# Designing a nanobody against a SLAP domain-containing protein

The target is a SLAP domain-containing protein from Bacillaceae.

Target sequence: MQQLQFEASWQKSLSAKDRDLIETIFNETRYSGDFPVVFSSIREAINYKKDLLITVLVHNFSSSPLTFENIRLVYLNGQDVLADYTFTLPALIIPPYTSMPWTLIFPEGSYTAATSPLKGRLEIHD

Starting nanobody, numbered sequentially along its chain: QVQLQESGGGLVQAGGSLRLSCAASGSVSSFKIVGWYRQAPGKQREFVAISGNGEEHYAGSVKGRFTISRDNAKNTVYLQMNSLEPEDTAVYYCNVYVGRKDYWGQGTQVTVSA

Predicted structure:
Amino acid sequence: MQQLQFEASWQKSLSAKDRDLIETIFNETRYSGDFPVVFSSIREAINYKKDLLITVLVHNFSSSPLTFENIRLVYLNGQDVLADYTFTLPALIIPPYTSMPWTLIFPEGSYTAATSPLKGRLEIHD
Amino acid sequence: QVQLQESGGGLVQAGGSLRLSCAASGSVSSFKIVGWYRQAPGKQREFVAISGNGEEHYAGSVKGRFTISRDNAKNTVYLQMNSLEPEDTAVYYCNVYVGRKDYWGQGTQVTVSA
Repeated sequence: MQQLQFEASWQKSLSAKDRDLIETIFNETRYSGDFPVVFSSIREAINYKKDLLITVLVHNFSSSPLTFENIRLVYLNGQDVLADYTFTLPALIIPPYTSMPWTLIFPEGSYTAATSPLKGRLEIHD
Repeated sequence: QVQLQESGGGLVQAGGSLRLSCAASGSVSSFKIVGWYRQAPGKQREFVAISGNGEEHYAGSVKGRFTISRDNAKNTVYLQMNSLEPEDTAVYYCNVYVGRKDYWGQGTQVTVSA
């Protein structure tokens, strides 16, 4: 059975409102069987350093831990690539059959200017 | 190559405690993720606890009762199991996940009687 969990720093800083939103997204997510790793969009923002912040619920539907070491992530709108970057995230370890929220930071220069609403999707492109 | 040997299993009454040990060949500090899994009769193997990069995660059914730890000097991974319930009865497997591959021990039987 899929579980929703939060990394330690998220547990400390997460507002009740954001927790409710994430729980709603989690409860609405259905596993199609097509991919062992799936991302559900939560939020998109640009920070003061002009980094693109993509907040997602990361679903690990597999029987092994999910880690991010030299993992290429592509943020897409249809066929259009909005962001493309290779991530190493040592703090993010997602247990088997577990969903966890995370914010992915695309530095300036790794994305096209954010022109669309939160309609993009993340994909692993190894 | 990673070789793992579990020990510490046995028969215990409900409410009791056990400590499982897993001796690993090679340095434990080189293992990115270590963990414990269990398989009850007629069921699929399930995650119990994992530890990596200073983070620990537990299955909901054992959170608050079980603790994973490492001793790098002894090249050993532990599972402290407290407040054991009959539903915890299973073969417990030590696991190392490195290079996107799982390495498993032979397992140790834990039996919790009512």

All the structures and outcomes here come from computational prediction, and none has been measured in an experiment.

## 1. What happens with I33->P in the binder's CDR1?

The result is a large predicted loss, and the starting design remains the incumbent. Binder I33 rests against target P65 and I93, whereas the proline design cannot be placed on the target with confidence. Proline has less reach and restricts the backbone, either of which could spoil this hydrophobic fit.

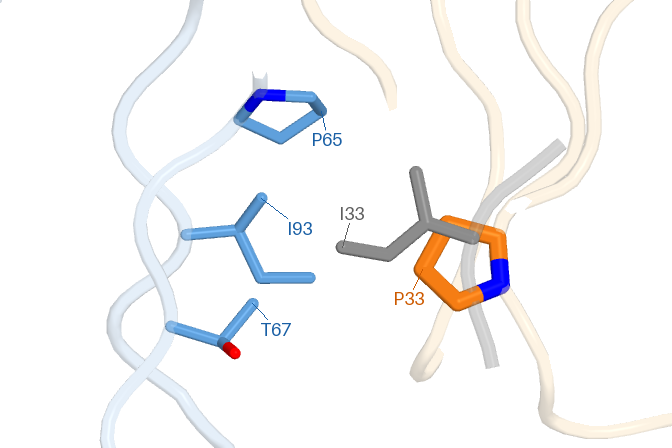
I33->P is overlaid on the earlier pose, with the old side chain in gray, the new one in orange, and target P65, T67 and I93 in blue. Here and below, any dashes link polar atoms that lie close in one sampled model; the text counts only contacts that most of the models share.

## 2. How does D102->N in CDR3 fare?

It ranks far lower than the incumbent. Binder D102 forms a hydrogen bond with target S64, and with asparagine no reliable complex emerges. The two side chains are nearly the same size, which suggests that the charged carboxylate, a better hydrogen-bond acceptor than an amide, is what matters.

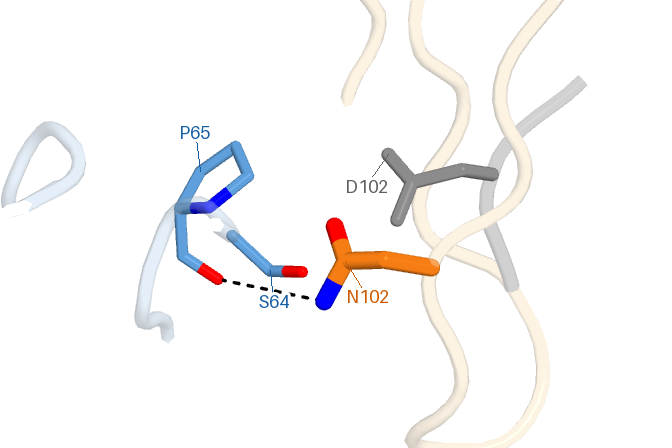
D102->N is shown beside target S64 and P65.

## 3. What does D102->L do at the same position?

This replacement brings a large predicted loss. Leucine's side chain cannot make the aspartate's hydrogen bond to target S64, and the binder's placement becomes uncertain. With both a neutral polar residue and a hydrophobic one disfavored, the position appears to depend on its acidic group.

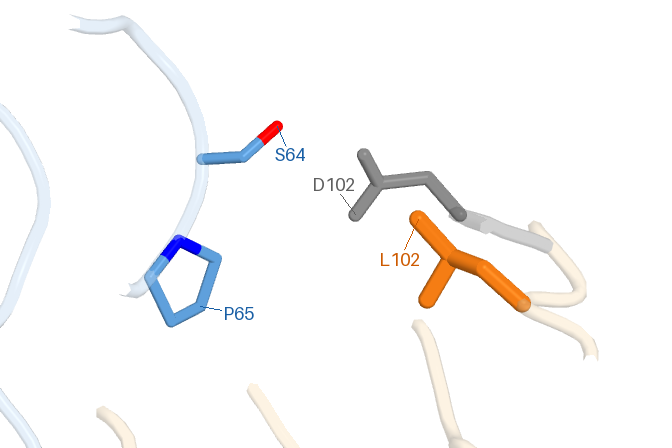
D102->L is laid onto the earlier pose near target S64 and P65.

## 4. Where does H57->D in CDR2 rank?

The design ranks far lower. Binder H57 hydrogen-bonds to the backbone of target I93 and lies against target P95 and M100, while the aspartate design has no dependable pose. A likely reason is that a short, charged side chain is a poor substitute for a ring on this largely nonpolar surface.

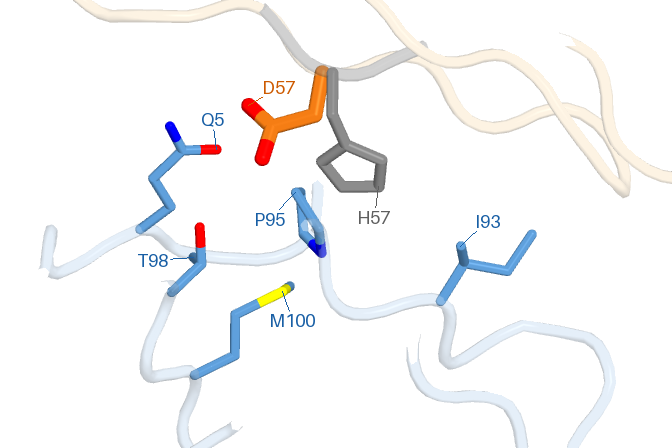
H57->D is superimposed on the earlier pose among target Q5, I93, P95, T98 and M100.

## 5. What is the effect of A59->T in CDR2?

It gives a large predicted gain, and this design becomes the incumbent. Binder A59 only grazes target Q3, but threonine adds a hydroxyl group and forms a hydrogen bond with that glutamine. Elsewhere, binder E55 comes to rest against target A91. The new bond plausibly helps secure the target's N-terminal stretch, which the binder's neighboring residues Y58 and G60 already hold through backbone hydrogen bonds.

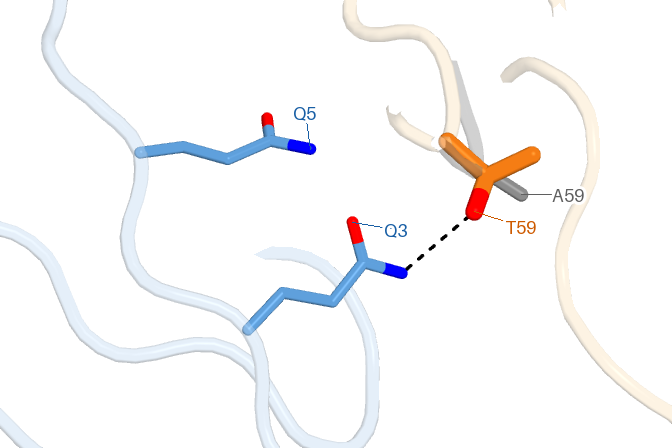
A59->T appears with target Q3 and Q5.

## 6. How does the design respond to G52->L in CDR2?

A large predicted loss follows, so the T59 incumbent stays. Binder G52 makes only glancing contact with target I93, and the leucine design yields no trustworthy arrangement of the two proteins. Although leucine is a natural partner for isoleucine, there may be no room for it here, or the loop may need glycine's backbone freedom.

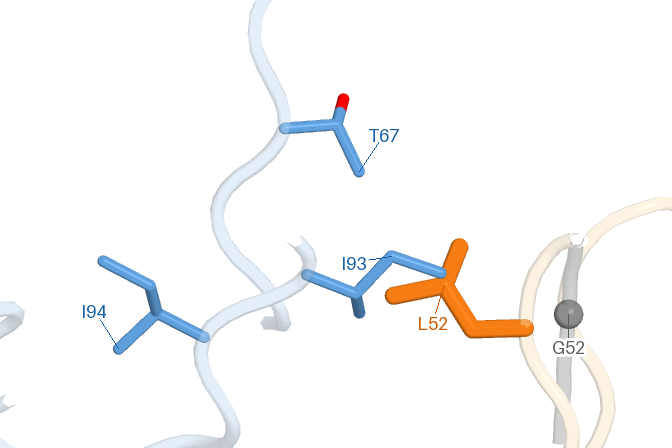
G52->L is placed on the earlier pose next to target T67, I93 and I94.

## 7. What comes of I33->F in CDR1?

This design ranks far lower than the incumbent. The binder's isoleucine fits against target P65 and I93, but with phenylalanine the complex is too uncertain for contacts to be assigned. Hydrophobicity alone seems insufficient, perhaps because a broad, rigid ring cannot occupy the space that suits a compact, branched chain.

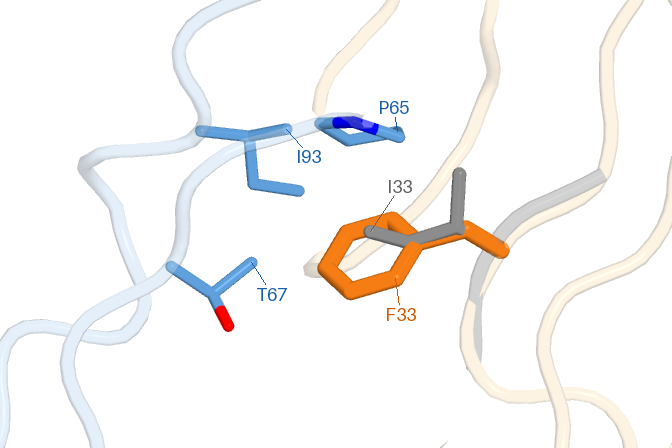
I33->F is overlaid on the earlier pose with target P65, T67 and I93.

## 8. How does H57->N compare with the incumbent?

It ranks lower. Asparagine at binder position 57 still touches target P95, but it gives up histidine's contact with target M100 and the hydrogen bond to the backbone of target I93. Unlike aspartate, the neutral amide preserves a defined pose. The two contacts disappear together, so this design alone cannot show which matters more.

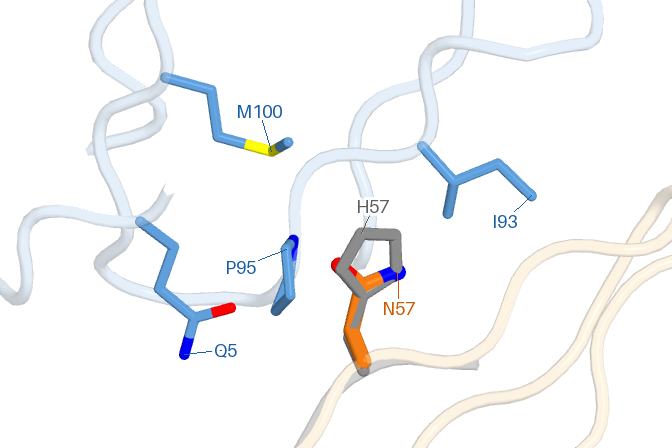
H57->N is drawn with target Q5, I93, P95 and M100.

## 9. What does I50->L change in CDR2?

The outcome is a predicted loss. Binder I50 sits against target P95, and leucine reaches both P95 and P65. Nearby, however, binder H57 trades its hydrogen bond to the target's I93 backbone for one to target Q5, and binder E55 loses contact with target A91. Moving the side chain's branch point seems to unsettle the surrounding fit, at a cost that the added contact does not repay.

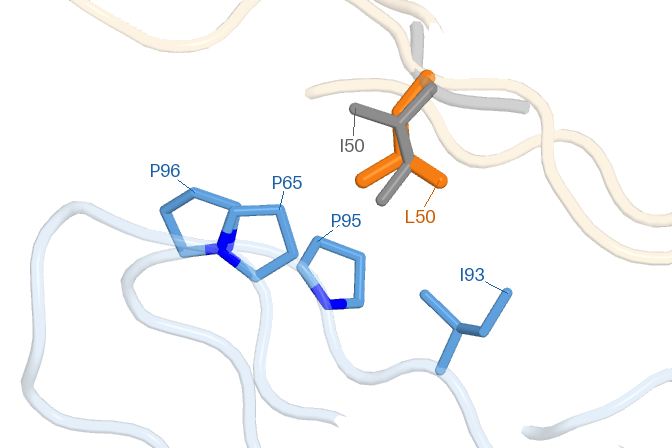
I50->L is seen alongside target P65, I93, P95 and P96.

## 10. How does G52->K turn out?

The design ranks far lower. Where the binder's glycine just brushes target I93, lysine leaves the complex without a convincing pose. A charged side chain thus fares as poorly as a hydrophobic one, which points to limited space or backbone geometry as the likely constraint.

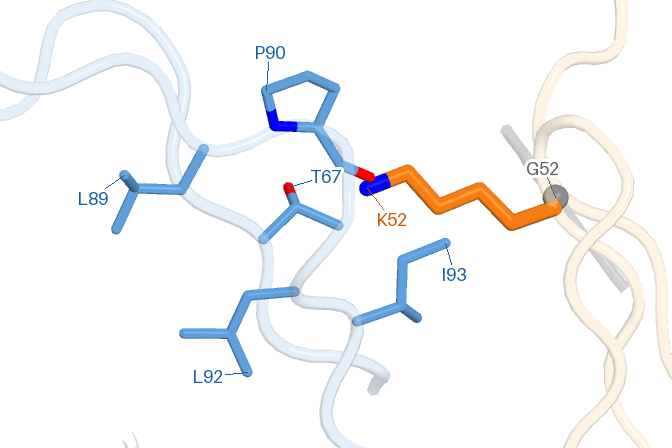
G52->K is laid onto the earlier pose among target T67, L89, P90, L92 and I93.

## 11. What follows from I50->V?

It produces a large predicted loss. Binder I50 leans on target P95, and with valine, just one carbon smaller, the binding arrangement is no longer reliably predicted. Valine keeps isoleucine's branching and leucine keeps its size, yet both rank lower, so the site probably needs the two features together.

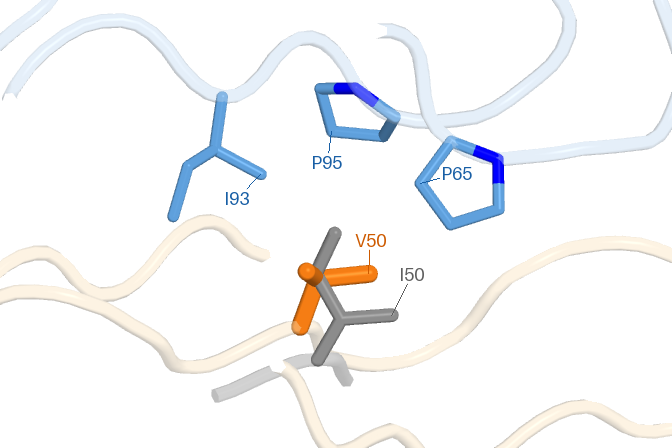
I50->V is shown near target P65, I93 and P95.

## 12. Where does Y58->F in CDR2 leave the design?

It ranks higher, and the new incumbent carries F58 along with T59. Binder residue 58 makes the same backbone hydrogen bond to target Q5 before and after the replacement, which removes only the ring's hydroxyl group. The contacts do not explain the gain.

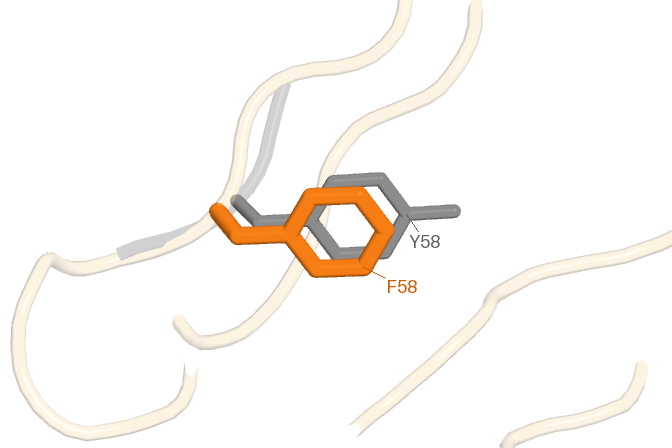
Y58->F is shown with no target residue close enough to be drawn.

## 13. What is the result of H57->Y?

This is a predicted gain, and Y57 joins F58 and T59 in the incumbent. The binder's tyrosine keeps histidine's contacts with target P95 and M100 and also lies against target E7, though the hydrogen bond to the target's I93 backbone is gone. Given the losses with aspartate and asparagine, an aromatic ring spanning P95 and M100 appears to matter more than that bond.

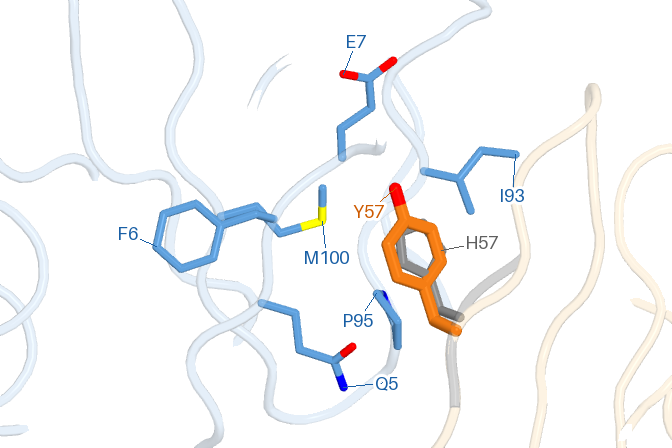
H57->Y is surrounded by target Q5, F6, E7, I93, P95 and M100.

## 14. What does T59->A do in this incumbent?

The design ranks lower, so threonine is kept. Returning binder position 59 to alanine removes the hydrogen bond to target Q3 and leaves only a faint touch. This supports the inference that the polar contact is useful, even after the replacements at binder positions 57 and 58.

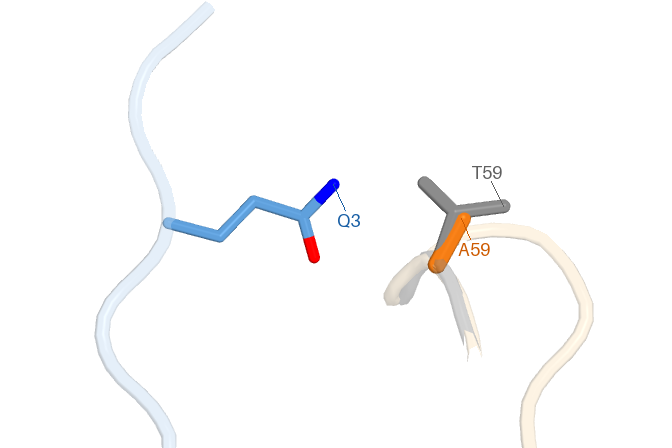
T59->A is pictured beside target Q3.

## 15. How does E55->K in CDR2 affect the ranking?

The ranking is essentially unchanged, and the incumbent keeps E55. That binder glutamate lies near target E7, another negative charge, and lysine turns the pairing into a salt bridge. Binder Y57 also gains hydrogen bonds to target E7 and to the backbone of target I93. These favorable-looking contacts do not account for the neutral outcome, although in general the cost of shedding water can cancel much of a salt bridge's benefit.

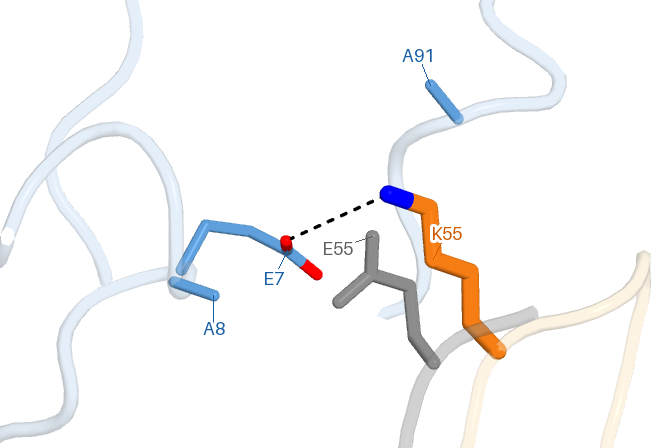
E55->K appears with target E7, A8 and A91.

## 16. What happens with Y97->L in CDR3?

The replacement leads to a predicted loss. In the incumbent, binder Y97 lies against target S64 and P65, whereas leucine makes no lasting contact with the target. Binder I33 also loses its hold on target P65. The longer aromatic side chain probably both reaches this loop and helps keep it seated against CDR1.

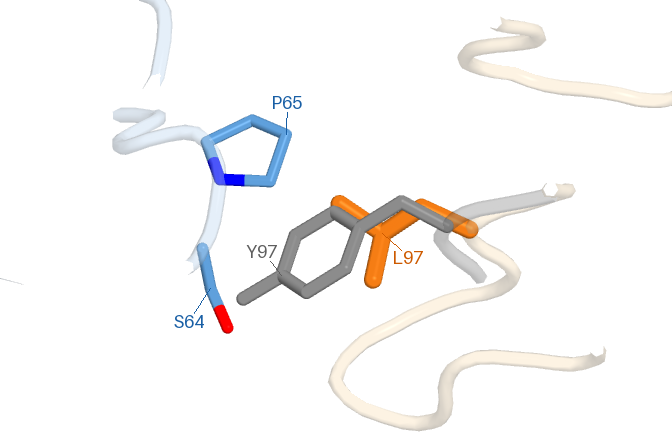
Y97->L is drawn next to target S64 and P65.

## 17. How does I33->M fare?

It ranks far lower, and the incumbent stands. Binder I33 nestles against target P65 and I93, but the methionine design cannot be positioned with any certainty. Methionine is hydrophobic and similar in volume, though longer and unbranched. Together with proline and phenylalanine, it suggests that this site selects for isoleucine's particular shape.

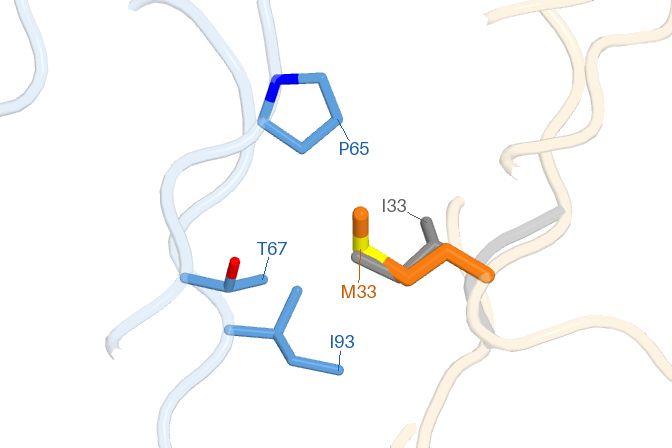
I33->M is superimposed on the earlier pose beside target P65, T67 and I93.

## Which design ranks highest overall?

Design 13 does. It combines H57->Y, Y58->F and A59->T, ranks far higher than the starting nanobody, and has a confidently predicted interface.

Final sequence: QVQLQESGGGLVQAGGSLRLSCAASGSVSSFKIVGWYRQAPGKQREFVAISGNGEEYFTGSVKGRFTISRDNAKNTVYLQMNSLEPEDTAVYYCNVYVGRKDYWGQGTQVTVSA

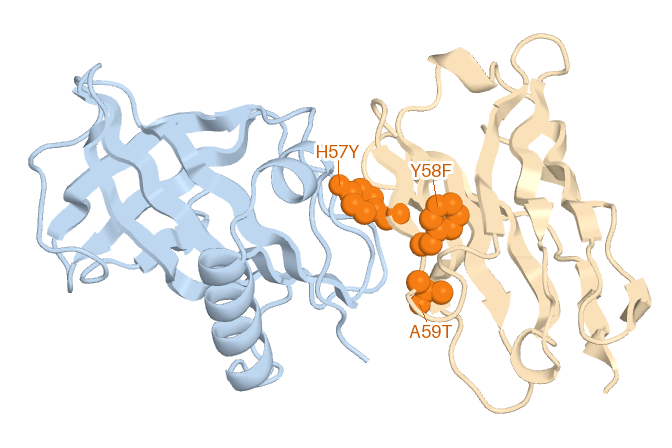
The whole final complex is shown with the target in pale blue, the binder in pale orange, and the side chains changed by H57->Y, Y58->F and A59->T as orange spheres.

## What does this target want from a binder?

The predictions favor a closely fitted hydrophobic surface over target P65, I93, P95 and P96. Isoleucine is preferred at binder positions 33 and 50 over every alternative tried, as is glycine at 52. The binder's framework residues Y37 and F47 help cover target P95 and P96, and binder N53 bonds to the backbone of target P90, though no replacement tests these three.

At target S64 and P65, the favored binder partners are a tyrosine at 97 for packing and an aspartate at 102 for hydrogen bonding. The predicted gains all lie in the binder's CDR2: an aromatic tyrosine at 57 against target E7, P95 and M100, a threonine at 59 that bonds to target Q3, and a phenylalanine at 58 whose advantage is unexplained. Binder position 55 accepts glutamate or lysine about equally.

The predictions argue against reshaping either binder isoleucine, adding bulk at 52, putting a short polar or acidic residue at 57, or removing the hydroxyl at 59, the ring at 97 or the carboxylate at 102.